Student: The target is an HTH marR-type domain-containing protein from Pseudomonadota.

Target sequence: MYSDFLNFKLDMTSALLMEHANAVYRQHWDLDVRGLRVLRLIQACPDISPKEVASRAFLEKTLLSKTLALLESRDLISRAPHPVDRRSVGLRTTAEGSRIADESSVVGSQLEDQLVCALSPKERVAFDGLLSKLMESLLPPS

Starting minibinder: SEAEAYLREQRKRARAARKLLRRIRRDGTTTRADIRFFRQVYRNAKQFVRRGQRAARRARRRQQ

Computed backbone of the complex, before any changes:
């Protein structure tokens, strides 16, 4: 009965994908998928605020705080007053953080391709589109 | 087409993997084991390009 629910299939699929990816990421960079997602987001958006990271990465406040603390303790990101609005905090990657983001992104793309190769290229594109459609419909209106 | 989009993405990933391997080889602190690992990452990326090429050729044949 529970195996018929879409929610369970998505949860299990996500957990299995993350388990495989985390084994590789921990081995080479001592980070997990969550840490790397936050690191890559900060790399892509210099001076992004912690609030905006939480929103874009869909992370609740406590988990974000723990993730940022970990990245800071490893000298992968830094904080500074925002260059335009000094009342806010801006996040940036360090040189080491940017290197890890670049390296892990190449390997991460490879891992994803390997882990989902049961899907044909056409099926994979269609699946990605369907997931995006569902995510958009479930997000609150602005 | 979807097959052509897949092929374009795999080519992009293969170029990125090649660039990474070049950078890793220049780094004097890179171990031999790491070089082997990233070389395999590049080899796999080329395999996916070949898979995408086959899929794109099949899609064109169906349009005839």
């Amino acid at each position: 009965m529970y195996s018929d629910f879409l929610n369970f299939k998505l949860d299990m699929t996500s957990a299995l994908l993350m388990e495989h990816a985390n084994a590789v990421y921990r081995q080479h960079w001592d980070l997990d998928v969550r840490g790397l997602r936050v690191l890559r987001l900060i790399q892509a958006c210099p001076d992004i605020s912690p609030k905006e990271v939480a929103s874009r990465a869909f992370l609740e406040k406590t988990l974000l705080s723990k993730t940022l603390a970990l990245l800071e303790s490893r000298d992968l990101i830094s904080r500074a007053p925002h260059p335009v609005d000094r009342r806010s905090v801006g996040l940036r990657t360090t040189a080491e953080g940017s290197r890890i983001a670049d390296e892990s992104s190449v390997v991460g793309s490879q891992l994803e391709d390997q882990l989902v190769c049961a899907l044909s290229p056409k099926e994979r594109v269609a699946f990605d589109g369907l997931l995006s459609k569902l995510m958009e419909s479930l997000l609150p209106p602005s | 087409s979807e097959a052509e989009a897949y092929l374009r993405e795999q080519r992009k990933r293969a170029r990125a993997a090649r660039k990474l391997l070049r950078r890793i080889r220049r780094d004097g602190t890179t171990t031999r084991a790491d070089i082997r690992f990233f070389r395999q990452v590049y080899r796999n990326a080329k395999q996916f390009v070949r898979r995408g090429q086959r899929a794109a050729r099949r899609a064109r044949r169906r349009q005839q």

Tutor: Every structure and outcome here is computed by a prediction model, with no binding measurements behind it.

Student: The binder's R51, in helix 2, just grazes target C117. What does R51V do?

Tutor: It is predicted to impair binding, so the starting design stays. The mutant cannot be placed reliably on the target. Perhaps valine lacks the necessary reach, though such a faint original contact explains little.

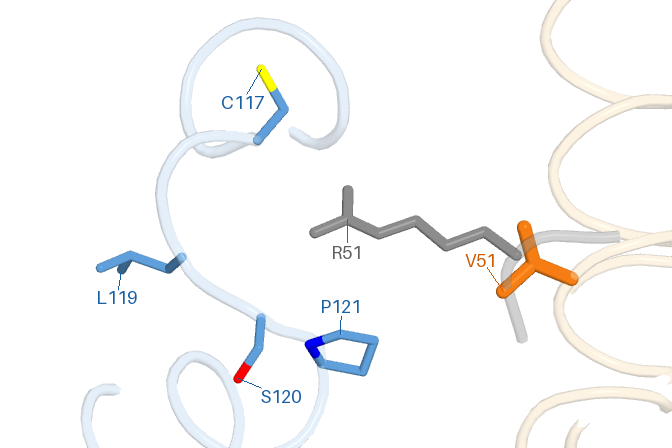
R51V, with the old side chain in gray, the new one in orange, and target C117, L119, S120 and P121 in blue. Dashes in these pictures mark polar contacts in a single prediction; a bond that most other predictions lack is treated as absent in the text.

Student: In binder helix 1, L20 rests against target E103 and V106. How does L20M fare?

Tutor: This mutant is predicted to bind more tightly and becomes the best design so far. M20 touches target E103, and binder V41 gains contact with target V107. Unbranched, flexible methionine may let the surfaces settle together better.

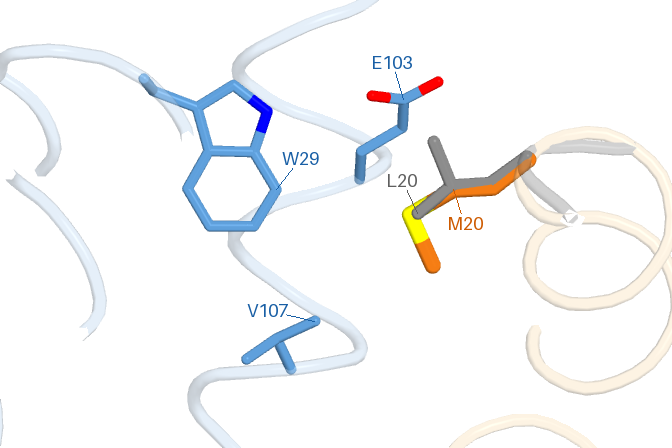
L20M near target W29, E103 and V107, with the old binder overlaid on the new pose.

Student: Binder N44, in helix 2, lies against target Q110 and hydrogen-bonds to it. What about N44Q?

Tutor: The mutation is predicted to be beneficial and is kept. Q44 hydrogen-bonds to target Q114 instead, and the binder shifts. Its E2 meets target K122 and V125, and its Y6 meets P121, while its R13 loses a hydrogen bond to target S109 and its R23 leaves the like-charged R99. Glutamine's extra methylene probably lets the amide reach its new partner.

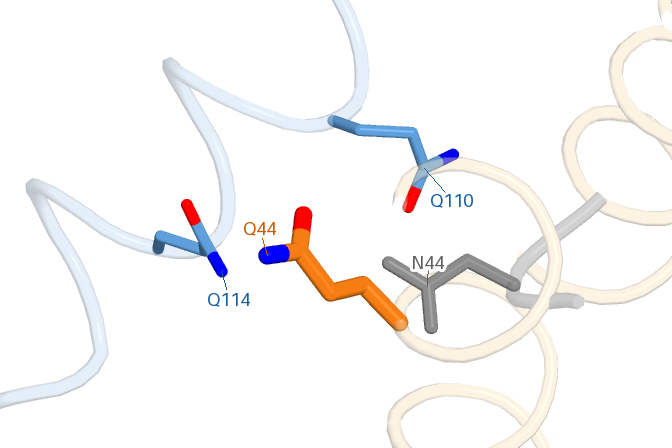
N44Q with target Q110 and Q114.

Student: Binder F37 sits against target H28 and V107. What happens with F37V?

Tutor: It is predicted to be severely damaging, so F37 stays. No dependable binding arrangement emerges. Valine is hydrophobic too, but is probably too small to fill the ring's place.

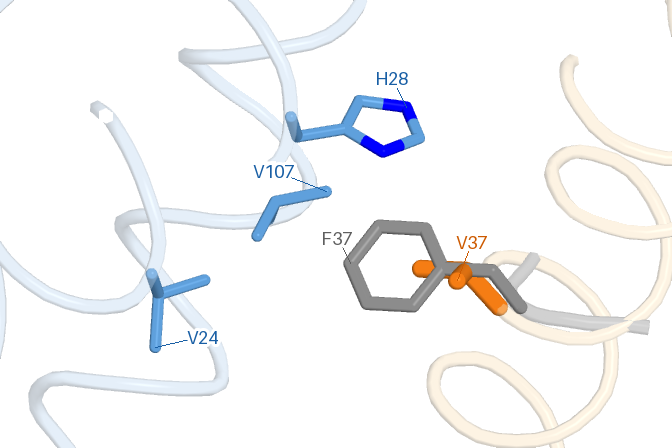
F37V overlaid on the earlier design's pose, beside target V24, H28 and V107.

Student: And Q44R, replacing the binder glutamine that hydrogen-bonds to target Q114?

Tutor: That mutant is predicted to bind far more weakly and is dropped. R44 leans on target Q110 without the Q114 bond. The binder shifts, losing its E2 and Y6 contacts and bringing its R23 back near target R99. Its R13 regains the bond to target S109 and its F38 meets W29, apparently without compensating. The position seems to suit an amide of glutamine's length.

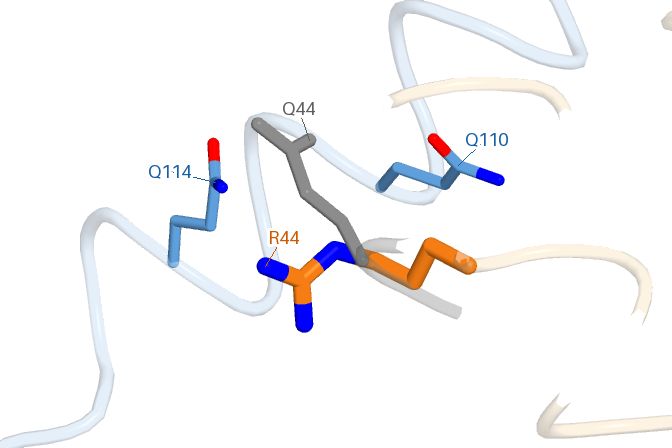
Q44R with target Q110 and Q114.

Student: Back at the binder ring touching target H28 and V107, what does F37Y do?

Tutor: It is predicted to be very harmful, and phenylalanine remains. The complex becomes uncertain, possibly because the added hydroxyl is crowded or buried without a partner. Together with valine, this suggests a need for a large, fully nonpolar side chain.

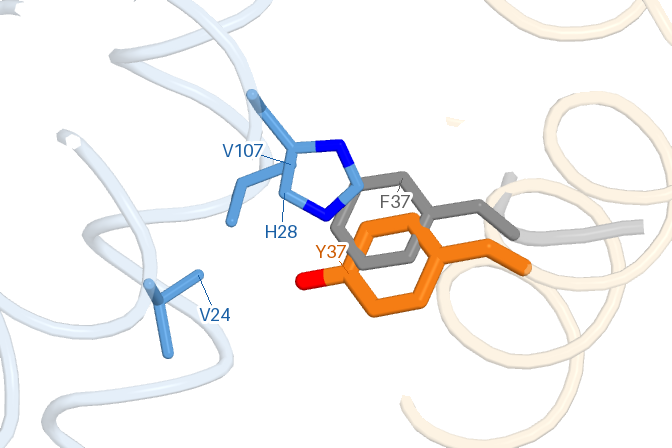
F37Y beside target V24, H28 and V107.

Student: Binder Q10, in helix 1, hydrogen-bonds to target D113. What comes of Q10M?

Tutor: It is predicted to improve binding and is carried forward. M10 lies against target D113 with no hydrogen bond. An exposed hydrogen bond competes with water, so methionine's close packing may be worth more.

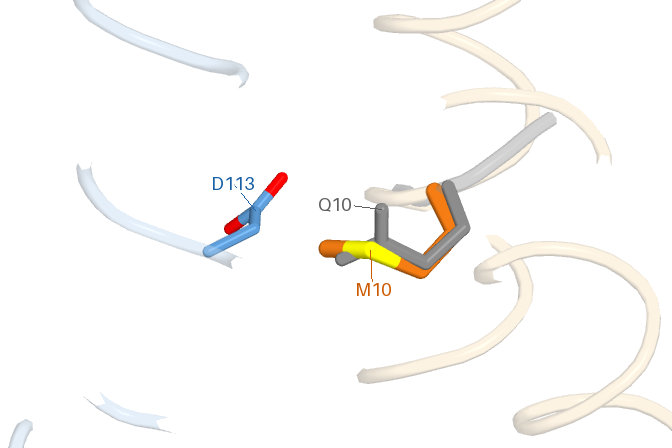
Q10M next to target D113.

Student: Binder M20 now touches target D102, E103 and V106. What about M20K?

Tutor: Lysine is predicted to be strongly deleterious, so M20 stays. The mutant has no trustworthy placement, despite the acidic neighbors. This spot probably calls for nonpolar contact, as leucine and methionine provide, and penalizes burying a charge.

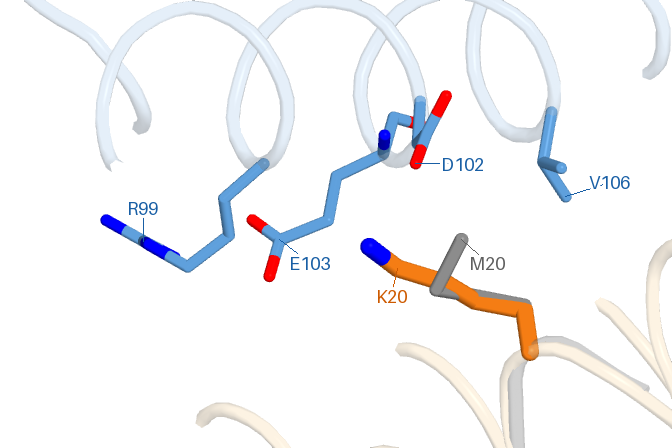
M20K overlaid on the earlier design's pose, near target R99, D102, E103 and V106.

Student: Binder A45 has a backbone hydrogen bond with target Q110. How does A45Q turn out?

Tutor: It is predicted to impair binding greatly, and alanine is retained. The model finds no convincing complex. A longer side chain may not fit where helix 2 comes so close to the target.

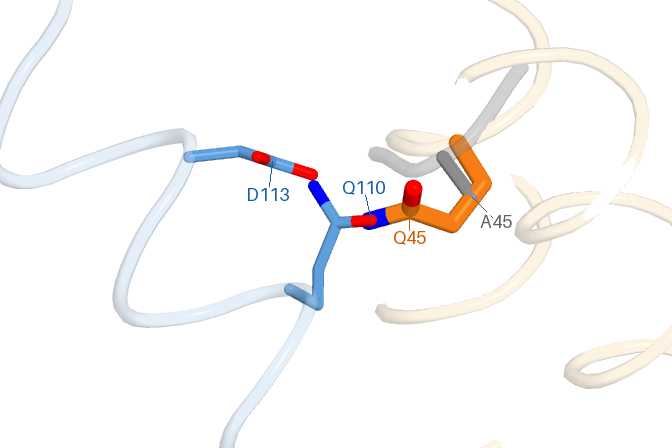
A45Q overlaid on the earlier design's pose, by target Q110 and D113.

Student: Binder R8 has no lasting contact with the target. What does R8A do?

Tutor: The mutant is predicted to bind more weakly and is set aside. A8 has no lasting contact either, so the interface does not explain the result.

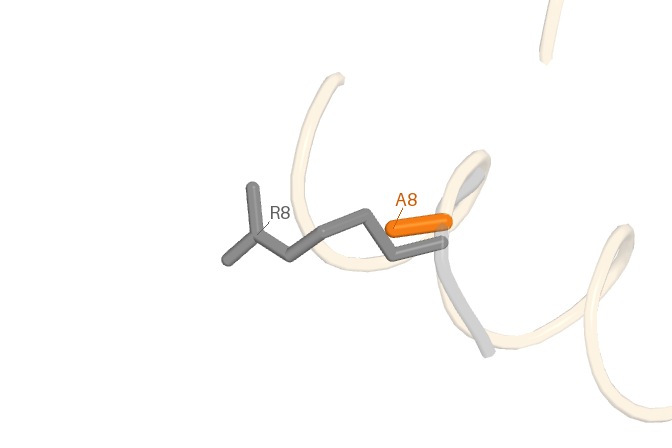
R8A, with no target residue near enough to show.

Student: Binder Y6 lies against target P121, R124 and V125. And Y6M?

Tutor: That is predicted to be highly damaging, so Y6 stays. The binder's position is no longer well defined. The flat ring may cover this patch in a way that a flexible chain cannot.

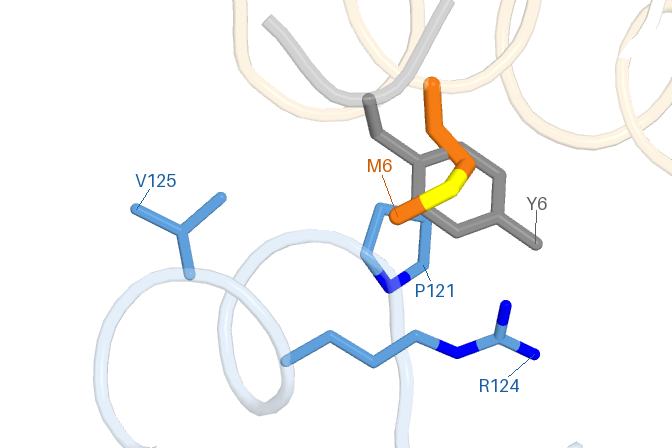
Y6M with target P121, R124 and V125.

Student: D34, in binder helix 2, makes no consistent target contact. What happens with D34K?

Tutor: It is predicted to be advantageous, making this the best design so far. K34 forms a salt bridge with target E103, and binder R23 gains contact with target D102. Swapping a negative charge for a positive one near these acids likely outweighs the lysine's closeness to target R99.

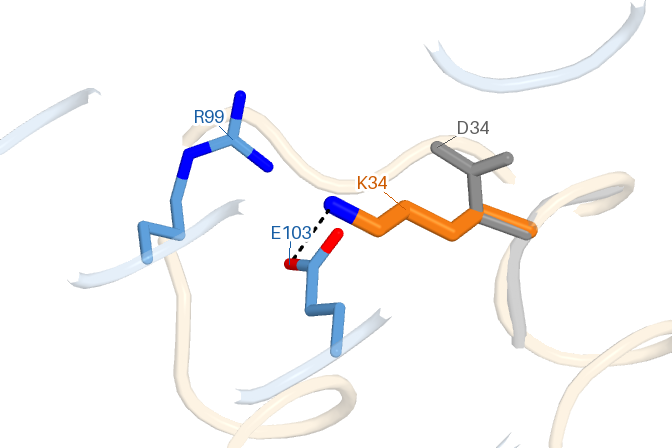
D34K with target R99 and E103.

Student: Binder V41 touches target Q110. How does V41I compare?

Tutor: It is predicted to be neutral, and valine stays. I41 reaches target V107 as well as Q110. There seems to be room for another carbon, but little to gain from it.

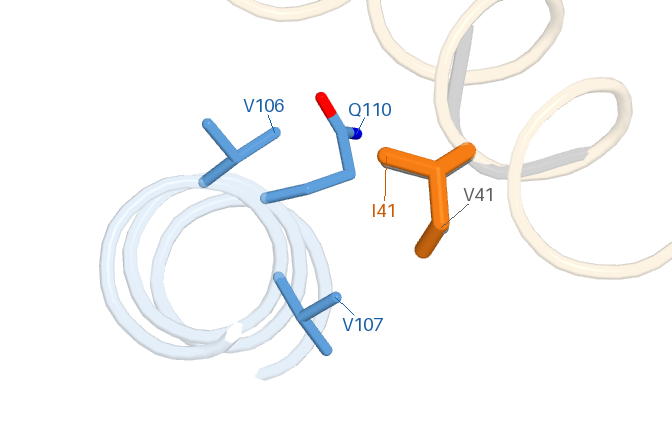
V41I near target V106, V107 and Q110.

Student: What about Y6A, at the binder tyrosine covering target P121, R124 and V125?

Tutor: Alanine is predicted to be harmful and is not adopted. It only brushes target P121 and V125, while binder A5 loses target V125 and binder M10 loses target D113. This again suggests that the ring anchors this end of helix 1, though the contacts do not explain why methionine's setback is larger.

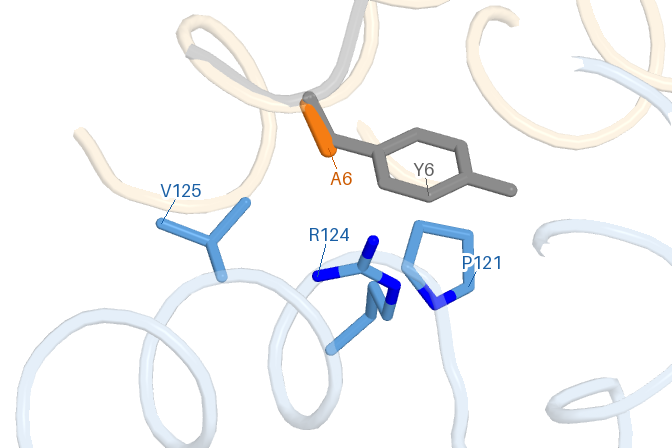
Y6A with target P121, R124 and V125.

Student: With K34 in the binder, its R8 still has no regular target partner. What does R8A do here?

Tutor: Here it is predicted to be harmless, with no gain, so R8 remains. A8 also finds no partner. The contacts do not account for the earlier loss, so neither result should be generalized.

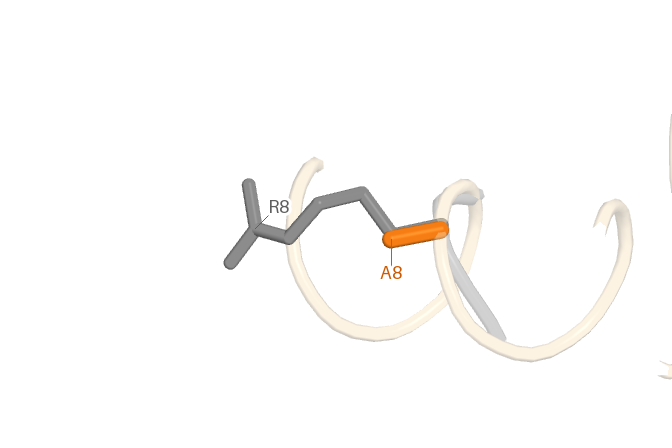
R8A, without any target residue in drawing range.

Student: Binder E2 rests on target K122 and V125. What about E2D?

Tutor: It is predicted to be tolerated, leaving things about level, and E2 is kept. D2 touches the same target residues, suggesting that either length of acid will serve.

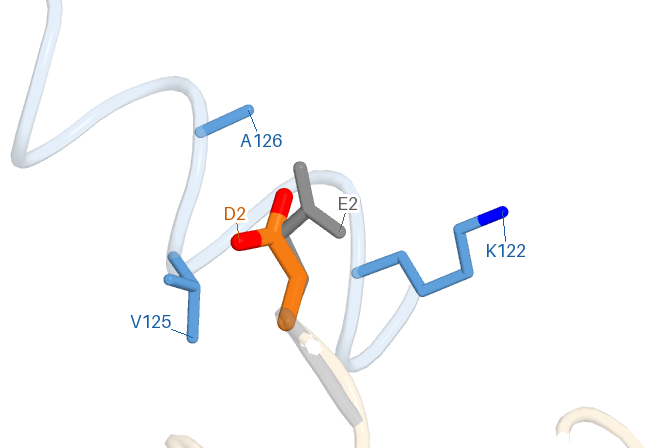
E2D beside target K122, V125 and A126.

Student: Q63, near the binder's C-terminus, has no stable target contact. And Q63A?

Tutor: The mutation is predicted to be neutral and is not taken up. A63 has no stable contact either, presumably because this end lies outside the interface.

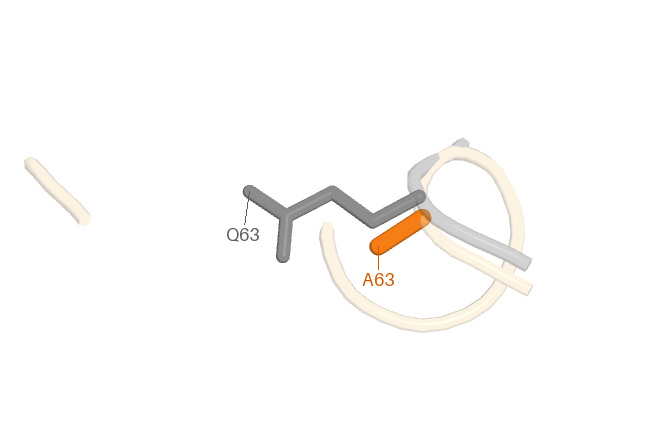
Q63A, with no target residue close enough to draw.

Student: Which design is best overall?

Tutor: The one carrying Q10M+L20M+D34K+N44Q. It is predicted to bind far more tightly than the starting design, with a confidently modelled interface.

Final sequence: SEAEAYLREMRKRARAARKMLRRIRRDGTTTRAKIRFFRQVYRQAKQFVRRGQRAARRARRRQQ

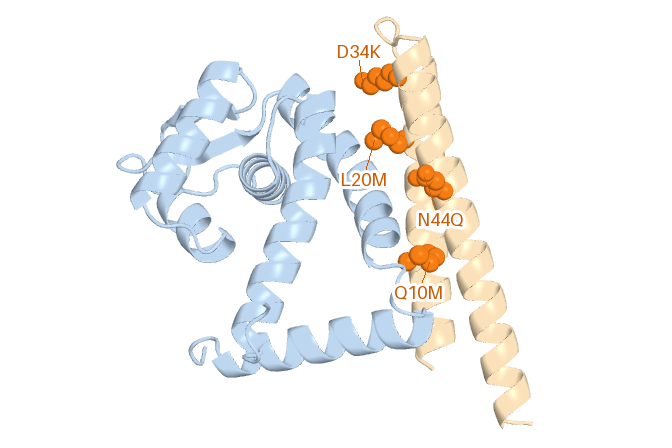
The whole final complex, with the target pale blue, the binder pale orange, and side chains that differ from the start as orange spheres.

Student: So what does this target want from a binder?

Tutor: The predictions favor aromatic anchors on both binder helices: Y6 against target P121, R124 and V125, and F37 against target H28 and V107. They favor methionine at binder positions 10 and 20, even beside the target's acidic D113, D102 and E103. Among polar side chains, they prefer a glutamine at 44 reaching target Q114 and a lysine at 34 pairing with target E103.

They also favor keeping binder A45 small and retaining R51, which in the final model hydrogen-bonds to the backbone of target C117 and L119. Binder R13 and R23 form salt bridges with target D113 and D102, and binder F38 and F48 add packing, although no mutant tests these residues.

Binder positions 2, 41 and 63 accept the substitutions tried. The changes predicted to be most damaging, and so the ones to avoid, are valine or tyrosine at 37, methionine at 6, lysine at 20, arginine at 44 and glutamine at 45.